The target was a bacterial nucleotidyltransferase.

Target sequence: MATNRTNHLNDVLITHRISKEEALLVKHKNKRDEIVTALKNNYGVEIYDPFNSGSYAKNTAVNKKFDFDLMAPFKRNAFSTLKEMYESVYDFLNEKYSGEAIVRKQKVSIGIEFYADDDNDVVKVDVVPGRELNNDQYKDDKKLNLYVYYQFGKMEAGSDYIRSNVSAQVSNIKENANKVDLRKIIRLLKIWKIHNNKIPKSFFIELITIKAFDKKDVSGSLWDKLKIVMEYIKDNVETVSLPDPGNGGNEVADSLSDWDKSNMSSDMEYMIDRIEDNSDNIKIYFPLNDKFPIEEESKNQYSSSNAGFSVPPATRFG

Starting minibinder: SVEEAEKIFLEGLKLLPPNVDLDLFSYENDDGSYTFVVAFNPKIDATEEDIKIAKETAKQVKEVIK

Modelled complex:
């Protein structure tokens, strides 16, 4: 029996729902809350409320791979320099968590990777320290300066920084008029990226998908919509401009080499051709998450004029 | 039709608190009819009240789509 492309993509999305990892999600929440409390206790009035960023905040997370990104926004006068801010946060988190986690300096963040627990679950939280540009300005425009840390020892650029507006990055998806379709397509392309170990970063995929929705009439079945976006990427990835909505000077298209862009274009063309030739090929590029099989009863419900609905299971939060 | 169900679903989404989300999936049956699945996607910060509102909204969407 030939695969129905849209029905399969629905199953792919359902098996990759972040809510399927309920216990792991609670573990991440608990560690996130501990870190938020620790930061607030240590820095007091010098820190604004830390908050989630990244794919989870954007509703584009999938259960195959997720980290919590936690923004730690500081007042202008909390530190003399961005380097002092970054090093202070690293030193604090390392002192507090090194007995139960690996704490690493990363390009703009401090990564906290807790040791695997009895269930073999690993919780990872990336803390991103940022400082407002001017006294009290963060309350108005949410802009932060981030310190850029160079890891390779042969060069340190302690004066380098990246201006960021993470709230604008989150709003660009959550406030999008096409957000329901948009997040489905972003999740599907992230599943493709993860399963096939592809180079483009999630933020690149996010922005090029938004651009596709701006430039094309993305309509029809879920397969039709995915195909339209994949065709847009095929045709445009090598030339498109993808400005960061939180920092207009950051061209996200520059995160890929010309070679990587050409490969992404070819990947899209090849997948479209293979799936159009034989609908079963959709399973190769957009696989189910075998950890969470589809319940047959919820899938087999039938109605021509009365829609069948499954009520999702209650989600527990610790 | 699928388009009509999607419009009804989008109106339902406007009623949700910010920490809760729903997805609509439309499955094509062998005879050309459609089966719709509404999936609940709570955020980890969702309260018990947020979940209650989302469940009631999903129920209302299901009734209107019928």
């Amino acid at each position: 029996m030939a695969t129905n492309r849209t029905n399969h993509l629905n199953d792919v999305l359902i098996t990759h729902r972040i809510s399927k990892e309920e216990a792991l999600l609670v573990k991440h929440k608990n560690k996130r809350d501990e870190i938020v409390t620790a930061l607030k206790n240590n820095y007091g009035v010098e820190i604004y409320d830390p908050f989630n960023s990244g794919s989870y905040a954007k509703n584009t997370a999938v259960n195959k791979k997720f980290d919590f990104d936690l923004m730690a926004p500081f007042k202008r006068n909390a530190f003399s320099t961005l380097k002092e801010m970054y090093e202070s946060v690293y030193d604090f988190l390392n002192e507090k968590y090194s007995g139960e986690a690996i704490v690493r300096k990363q390009k703009v963040s401090i990564g906290i990777e807790f040791y695997a627990d009895d269930d073999n679950d690993v919780v990872k939280v990336d803390v991103v320290p940022g400082r407002e540009l001017n006294n009290d300005q963060y309350k108005d425009d949410k802009k932060l300066n981030l310190y850029v840390y160079y890891q390779f020892g042969k060069m340190e650029a302690g004066s380098d920084y990246i201006r960021s507006n993470v709230s604008a990055q989150v709003s660009n998806i959550k406030e999008n008029a096409n957000k329901v379709d948009l997040r489905k397509i972003i999740r599907l392309l992230k599943i493709w990226k993860i399963h096939n170990n592809k180079i483009p970063k999630s933020f690149f995929i996010e922005l090029i998908t938004i651009k596709a929705f701006d430039k094309k009439d993305v309509s029809g079945s879920l397969w039709d919509k995915l195909k339209i976006v994949m065709e847009y990427i095929k045709d445009n990835v090598e030339t498109v401009s993808l400005p960061d909505p939180g920092n207009g000077g950051n061209e996200v298209a520059d995160s890929l080499s010309d070679w990587d862009k050409s490969n992404m274009s070819s990947d899209m063309e090849y997948m479209i051709d293979r799936i159009e030739d034989n609908s079963d090929n959709i399973k190769i590029y957009f696989p189910l998450n075998d950890k969470f099989p589809i319940e047959e009863e919820s899938k087999n419900q039938y109605s021509s004029s009365n829609a069948g609905f499954s009520v999702p299971p209650a989600t527990r939060f610790g | 039709s699928v388009e009509e169900a999607e419009k009804i679903f989008l109106e339902g989404l406007k009623l949700l608190p910010p920490n809760v989300d729903l997805d609509l999936f439309s499955y094509e049956n062998d005879d050309g009819s459609y089966t719709f699945v509404v999936a609940f996607n709570p955020k980890i910060d969702a309260t018990e009240e947020d979940i209650k509102i989302a469940k009631e909204t999903a129920k209302q969407v299901k009734e209107v789509i019928k």

Every structure here, and every gain, loss or tie, was computed rather than measured.

## Mutant 1: S33M

We begin on the binder's second strand, where S33 had no steady contact with the target. S33M was predicted to perform far worse than the parent, our name for the best design so far. The mutant had no reliable pose, so contacts could not tell us why.

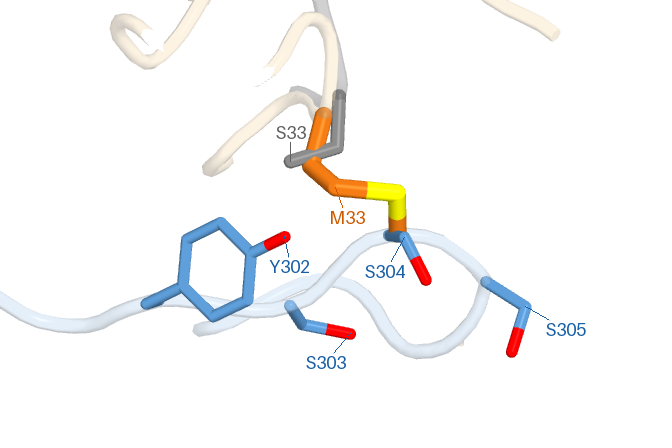
S33M overlaid on the parent's pose near target Y302 to S305, with the old side chain gray, the new one orange and target residues blue. These views use one predicted model apiece and draw its polar contacts as dashes; the text follows the consensus of the predictions, so the two can differ.

## Mutant 2: D21P

On the first strand, binder D21 formed a salt bridge with target R183. D21P made the predicted interaction much weaker, and the pose became uncertain. Proline lacks both the charge and a backbone NH, so the bridge and the strand may both have suffered.

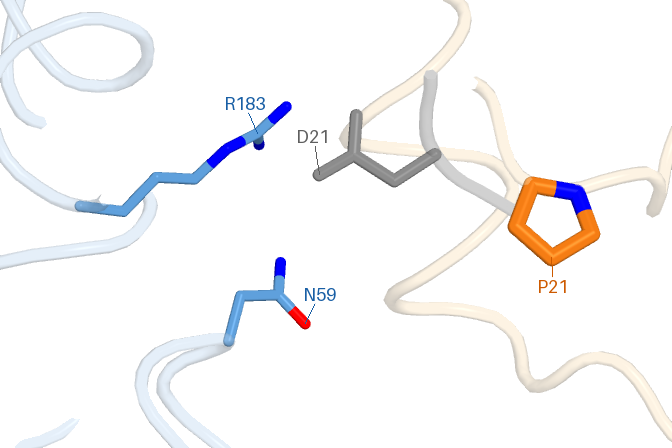
D21P overlaid on the parent's pose, with target N59 and R183.

## Mutant 3: A39L

Binder A39, on the second strand, only grazed target R17. A39L was expected to leave the complex about as strong as before. Leucine packed against target I14 and R17, but the pose shifted, perhaps offsetting that gain. Alanine stayed.

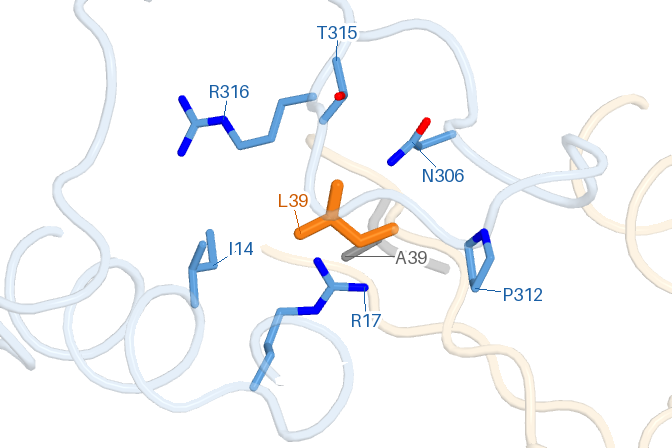
A39L near target I14, R17 and R316.

## Mutant 4: L22N+N29G+D45S

On the binder's first strand, L22 made a backbone hydrogen bond to target R183, and N29 had no steady partner. Its loop residue D45 paired with target R32. The triple mutant fared far worse than the parent in the prediction. With no dependable pose, we could not divide the blame.

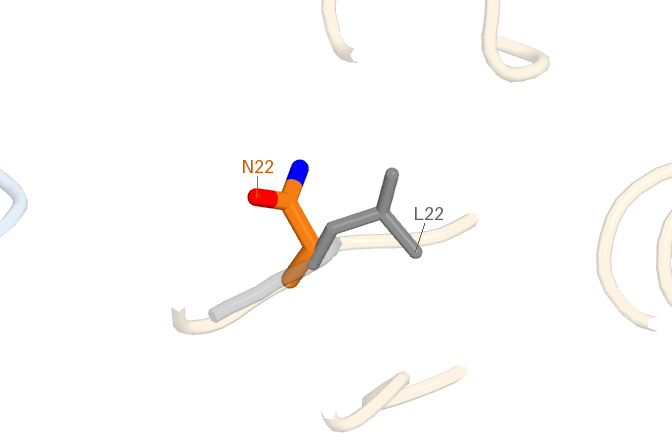
L22N, with no target residue close enough to draw.

## Mutant 5: D23K+P42V+I44S

Binder D23 formed salt bridges with target R183 and R187, while binder P42 brushed target Y56. The binder's loop residue I44 packed against target L25, K29, Y56 and F68. Together, the mutations greatly weakened the modelled interaction, leaving no trustworthy pose. A lysine facing arginines and the loss of a hydrophobic anchor were both plausible causes.

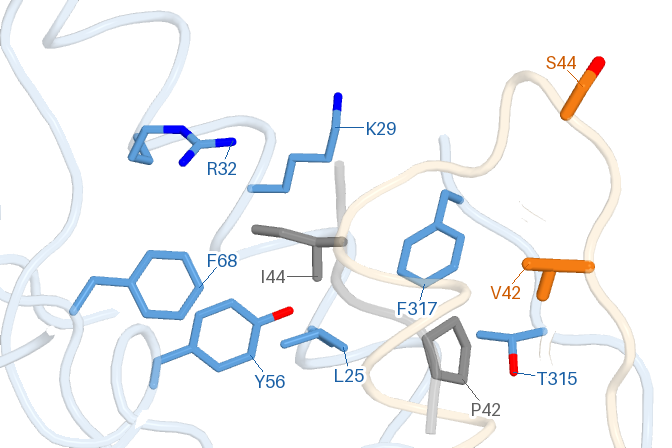
I44S and P42V overlaid on the parent's pose, with target L25, K29, Y56 and F68.

## Mutant 6: L24I

Binder L24, on the first strand, hydrogen-bonded to target K184 through its backbone. L24I was expected to weaken the complex severely, and no convincing pose emerged. Isoleucine branches closer to the backbone, which might have upset local packing.

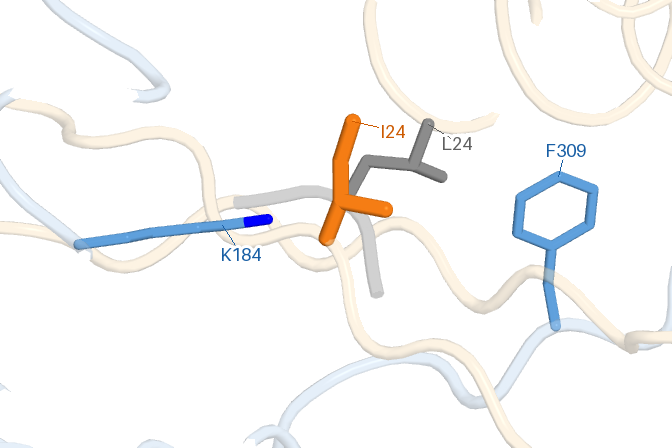
L24I overlaid on the parent's pose, with target K184 and F309.

## Mutant 7: F36L

Binder F36 sat on the second strand without a steady target partner. The F36L form was predicted to perform far below the parent, with its placement unresolved. Perhaps the ring supported the binder's own fold.

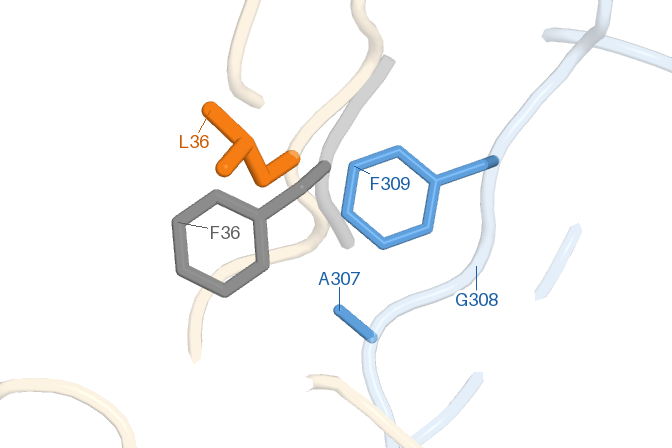
F36L overlaid on the parent's pose, near target A307, G308 and F309.

## Mutant 8: S33K

We returned to binder S33, which had no lasting target contact. S33K made the computed interaction weaker and gave no reliable pose. Lysine and methionine are both long, so this position may prefer a small side chain.

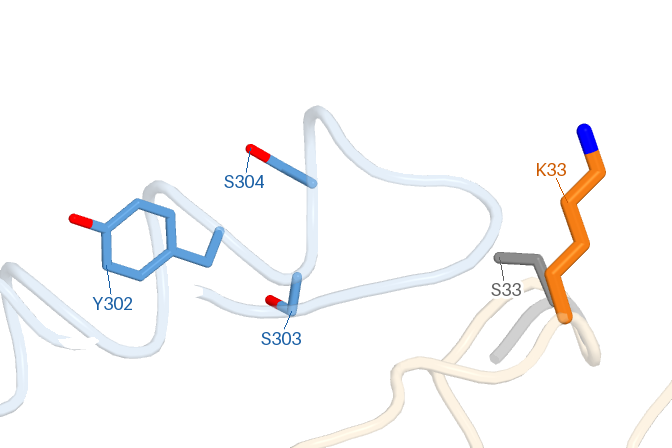
S33K near target Y302, S303 and S304.

## Mutant 9: V38L

Binder V38, also on the second strand, made no regular contact with the target. V38L was expected to strengthen the complex. Leucine found no steady partner either, although binder D23 now packed against target K184. The benefit may have been indirect, through the binder's internal packing. This mutant became the parent.

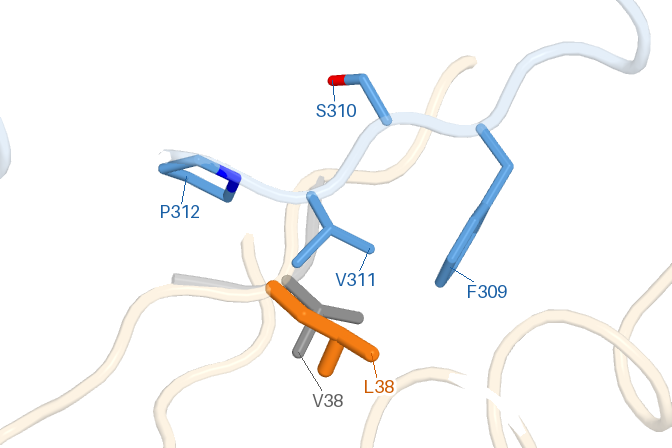
V38L near target F309 to P312.

## Mutant 10: K43E

The binder's loop residue K43 lay close to another positive charge, target K174. In the prediction, K43E outperformed the parent. Glutamate formed a salt bridge with K174, so turning repulsion into attraction was the likely reason. Binder D21 also gained a bridge to target K179, while binder L22 and D23 lost their bonds to target R183. The parent now carried V38L+K43E.

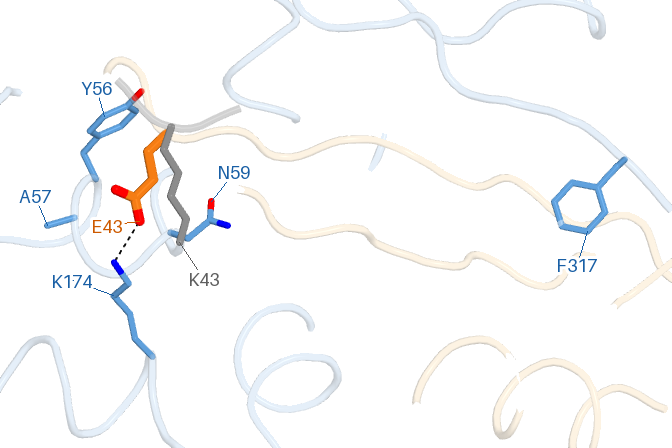
K43E with target Y56, N59 and K174.

## Mutant 11: F36L

In this parent, binder F36 packed against target F317, and their backbones shared a hydrogen bond. F36L made the predicted interaction far weaker. Leucine still touched F317, but the backbone bond disappeared. Having lost in two backgrounds, leucine probably lacked the bulk to hold this strand in place.

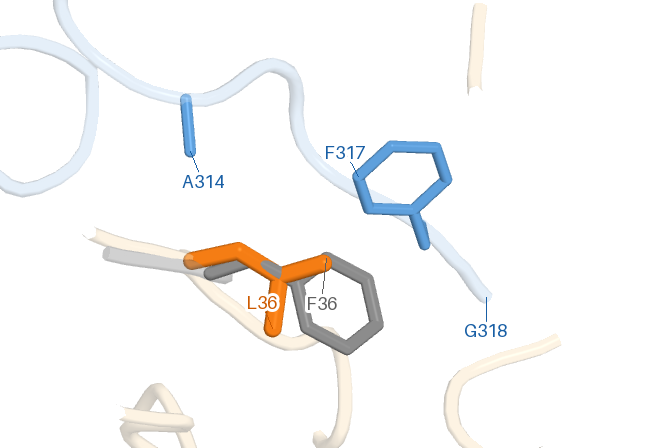
F36L with target A314, F317 and G318.

## Mutant 12: L13V+I44F+K62E

On the binder's helices, L13 skimmed target V180 and K62 rested against target F317. Binder I44 packed against target L25, K29, Y56 and F309. The combination was expected to weaken the complex sharply. The pose shifted: binder V13 packed against V180, F44 kept only Y56, and E62 lost touch with the target. No single mutation could be blamed.

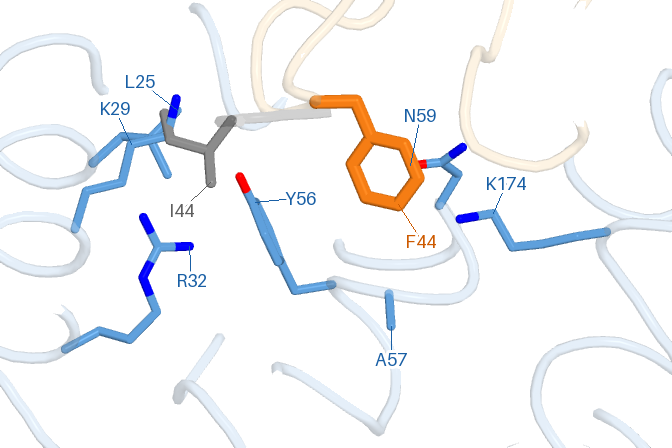
I44F with target L25, K29, R32 and Y56.

## Mutant 13: V37Q

Binder V37, on the second strand, lay against target Y302 and R316. The V37Q form did worse than the parent in the calculation. Glutamine hydrogen-bonded to R316 and packed against it and target A314, but binder I44 lost its hold on target Y56. The local gain apparently did not repay that distant loss.

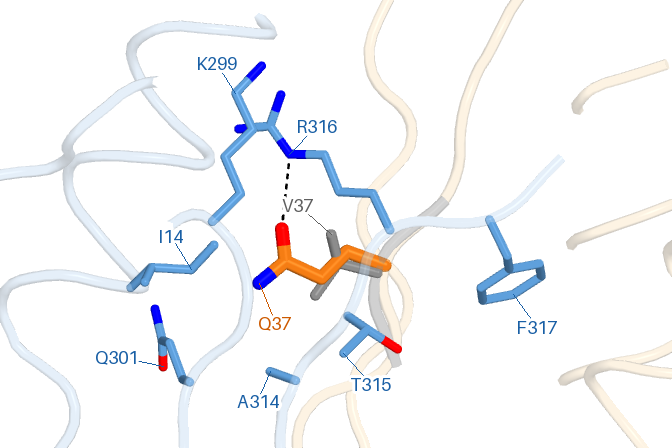
V37Q with target A314, R316 and F317.

## Mutant 14: D30E

Binder D30 sat in a loop, with no steady target contact. D30E made the predicted interaction neither stronger nor weaker. Glutamate kept the charge and likewise found no partner, which probably explained the tie. Aspartate stayed.

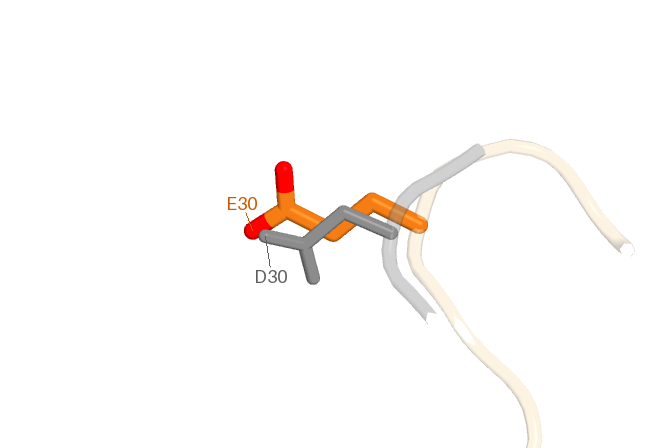
D30E, with no target residue near enough to show.

## Mutant 15: E6D+F25H+K62R

Binder E6, on the first helix, barely reached target K225. Binder F25, on the first strand, packed against target N10, L13, I14 and K184, and binder K62 against target F317. These mutations were expected to weaken the complex. Binder D6 had no steady contact, R62 added target T315, and H25 hydrogen-bonded to N10 but lost K184. Binder I44 also let go of target Y56. Histidine's polarity may have suited its partly hydrophobic patch poorly, though its effect was not isolated.

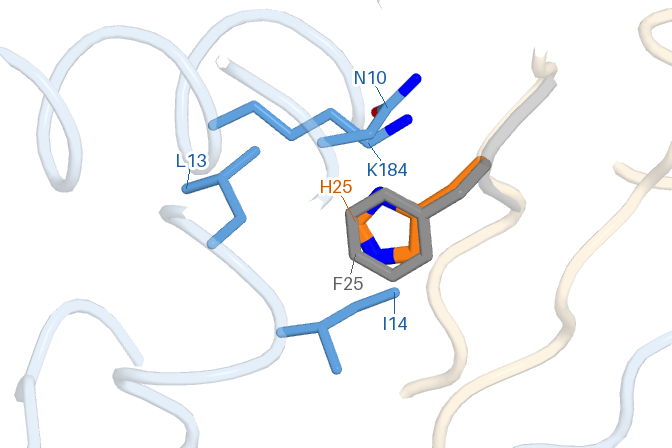
F25H with target N10, L13, I14 and K184.

## Mutant 16: F25I

Here only binder F25 changed, with its ring against target N10, L13, I14 and K184. F25I was predicted to perform far worse than the parent. Isoleucine retained only N10, and the pose shifted. Taken with the histidine mutant, this suggested that the patch needed a large, nonpolar ring.

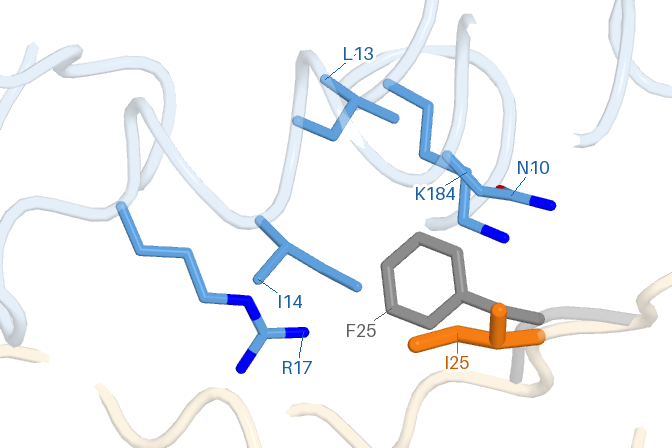
F25I with target N10, L13, I14 and K184.

## Mutant 17: S26T+N41M+I44F

Binder S26 made a backbone hydrogen bond to target N10, and binder N41 lightly touched target R17, N59 and R187. Binder I44 packed against target L25, K29, Y56 and F309. The three mutations made the predicted interaction much stronger, and all were kept.

Binder T26 preserved the backbone bond, and M41 packed against N59. Binder F44 held isoleucine's packing partners and added target R32 and F68. Binder L22 and D23 regained target R183, while binder D45 lost its bridge to R32. The ring plausibly filled its pocket better, but I44F had also appeared in a losing mutant, so the credit belonged to the combination.

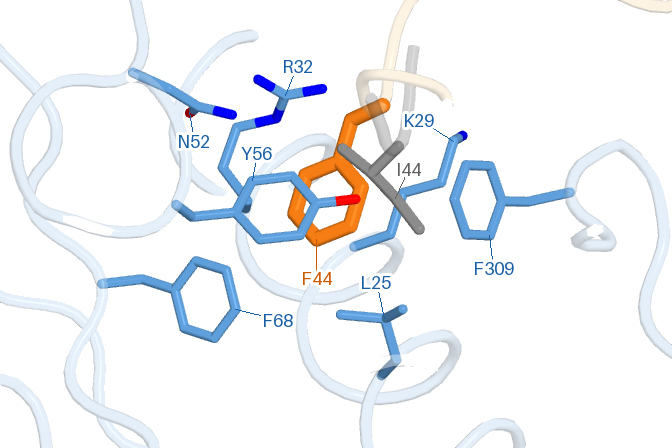
I44F with target L25, K29, R32, Y56, F68 and F309.

The best design overall carried S26T+V38L+N41M+K43E+I44F. It was predicted to bind far better than the start, with a confidently modelled interface.

Final sequence: SVEEAEKIFLEGLKLLPPNVDLDLFTYENDDGSYTFVLAFMPEFDATEEDIKIAKETAKQVKEVIK

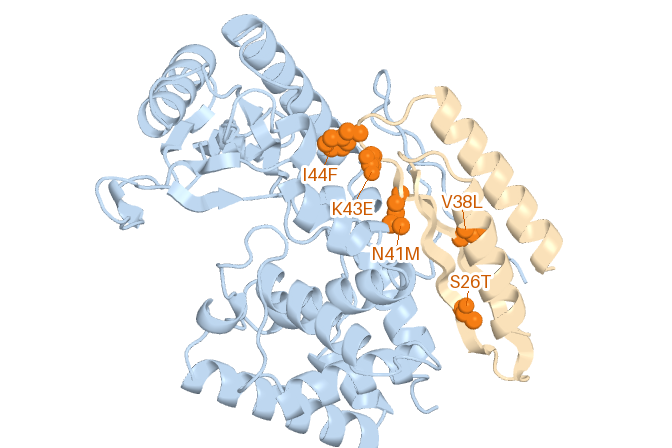
The final complex, with the target pale blue, the binder pale orange and the mutated side chains as orange spheres.

So what did this target want? The predictions favored acidic residues facing its positive charges: binder D21 and D23 against target K179, R183 and R187, and binder E43 against target K174. They favored a nonpolar ring at binder position 25, over target L13 and I14, and another at 36, against target F317. Position 44 suited a large hydrophobic residue beside target L25, Y56 and F68, with phenylalanine favored in the company of binder T26 and M41. Backbone hydrogen bonds secured both binder strands, including one from the favored L38 to target T315.

The predictions argued against shrinking the rings at binder positions 25 and 36, and against lysine at 43, proline at 21, isoleucine at 24 or glutamine at 37. They also disfavored long side chains at 33, a reminder that a residue could matter without steadily touching the target.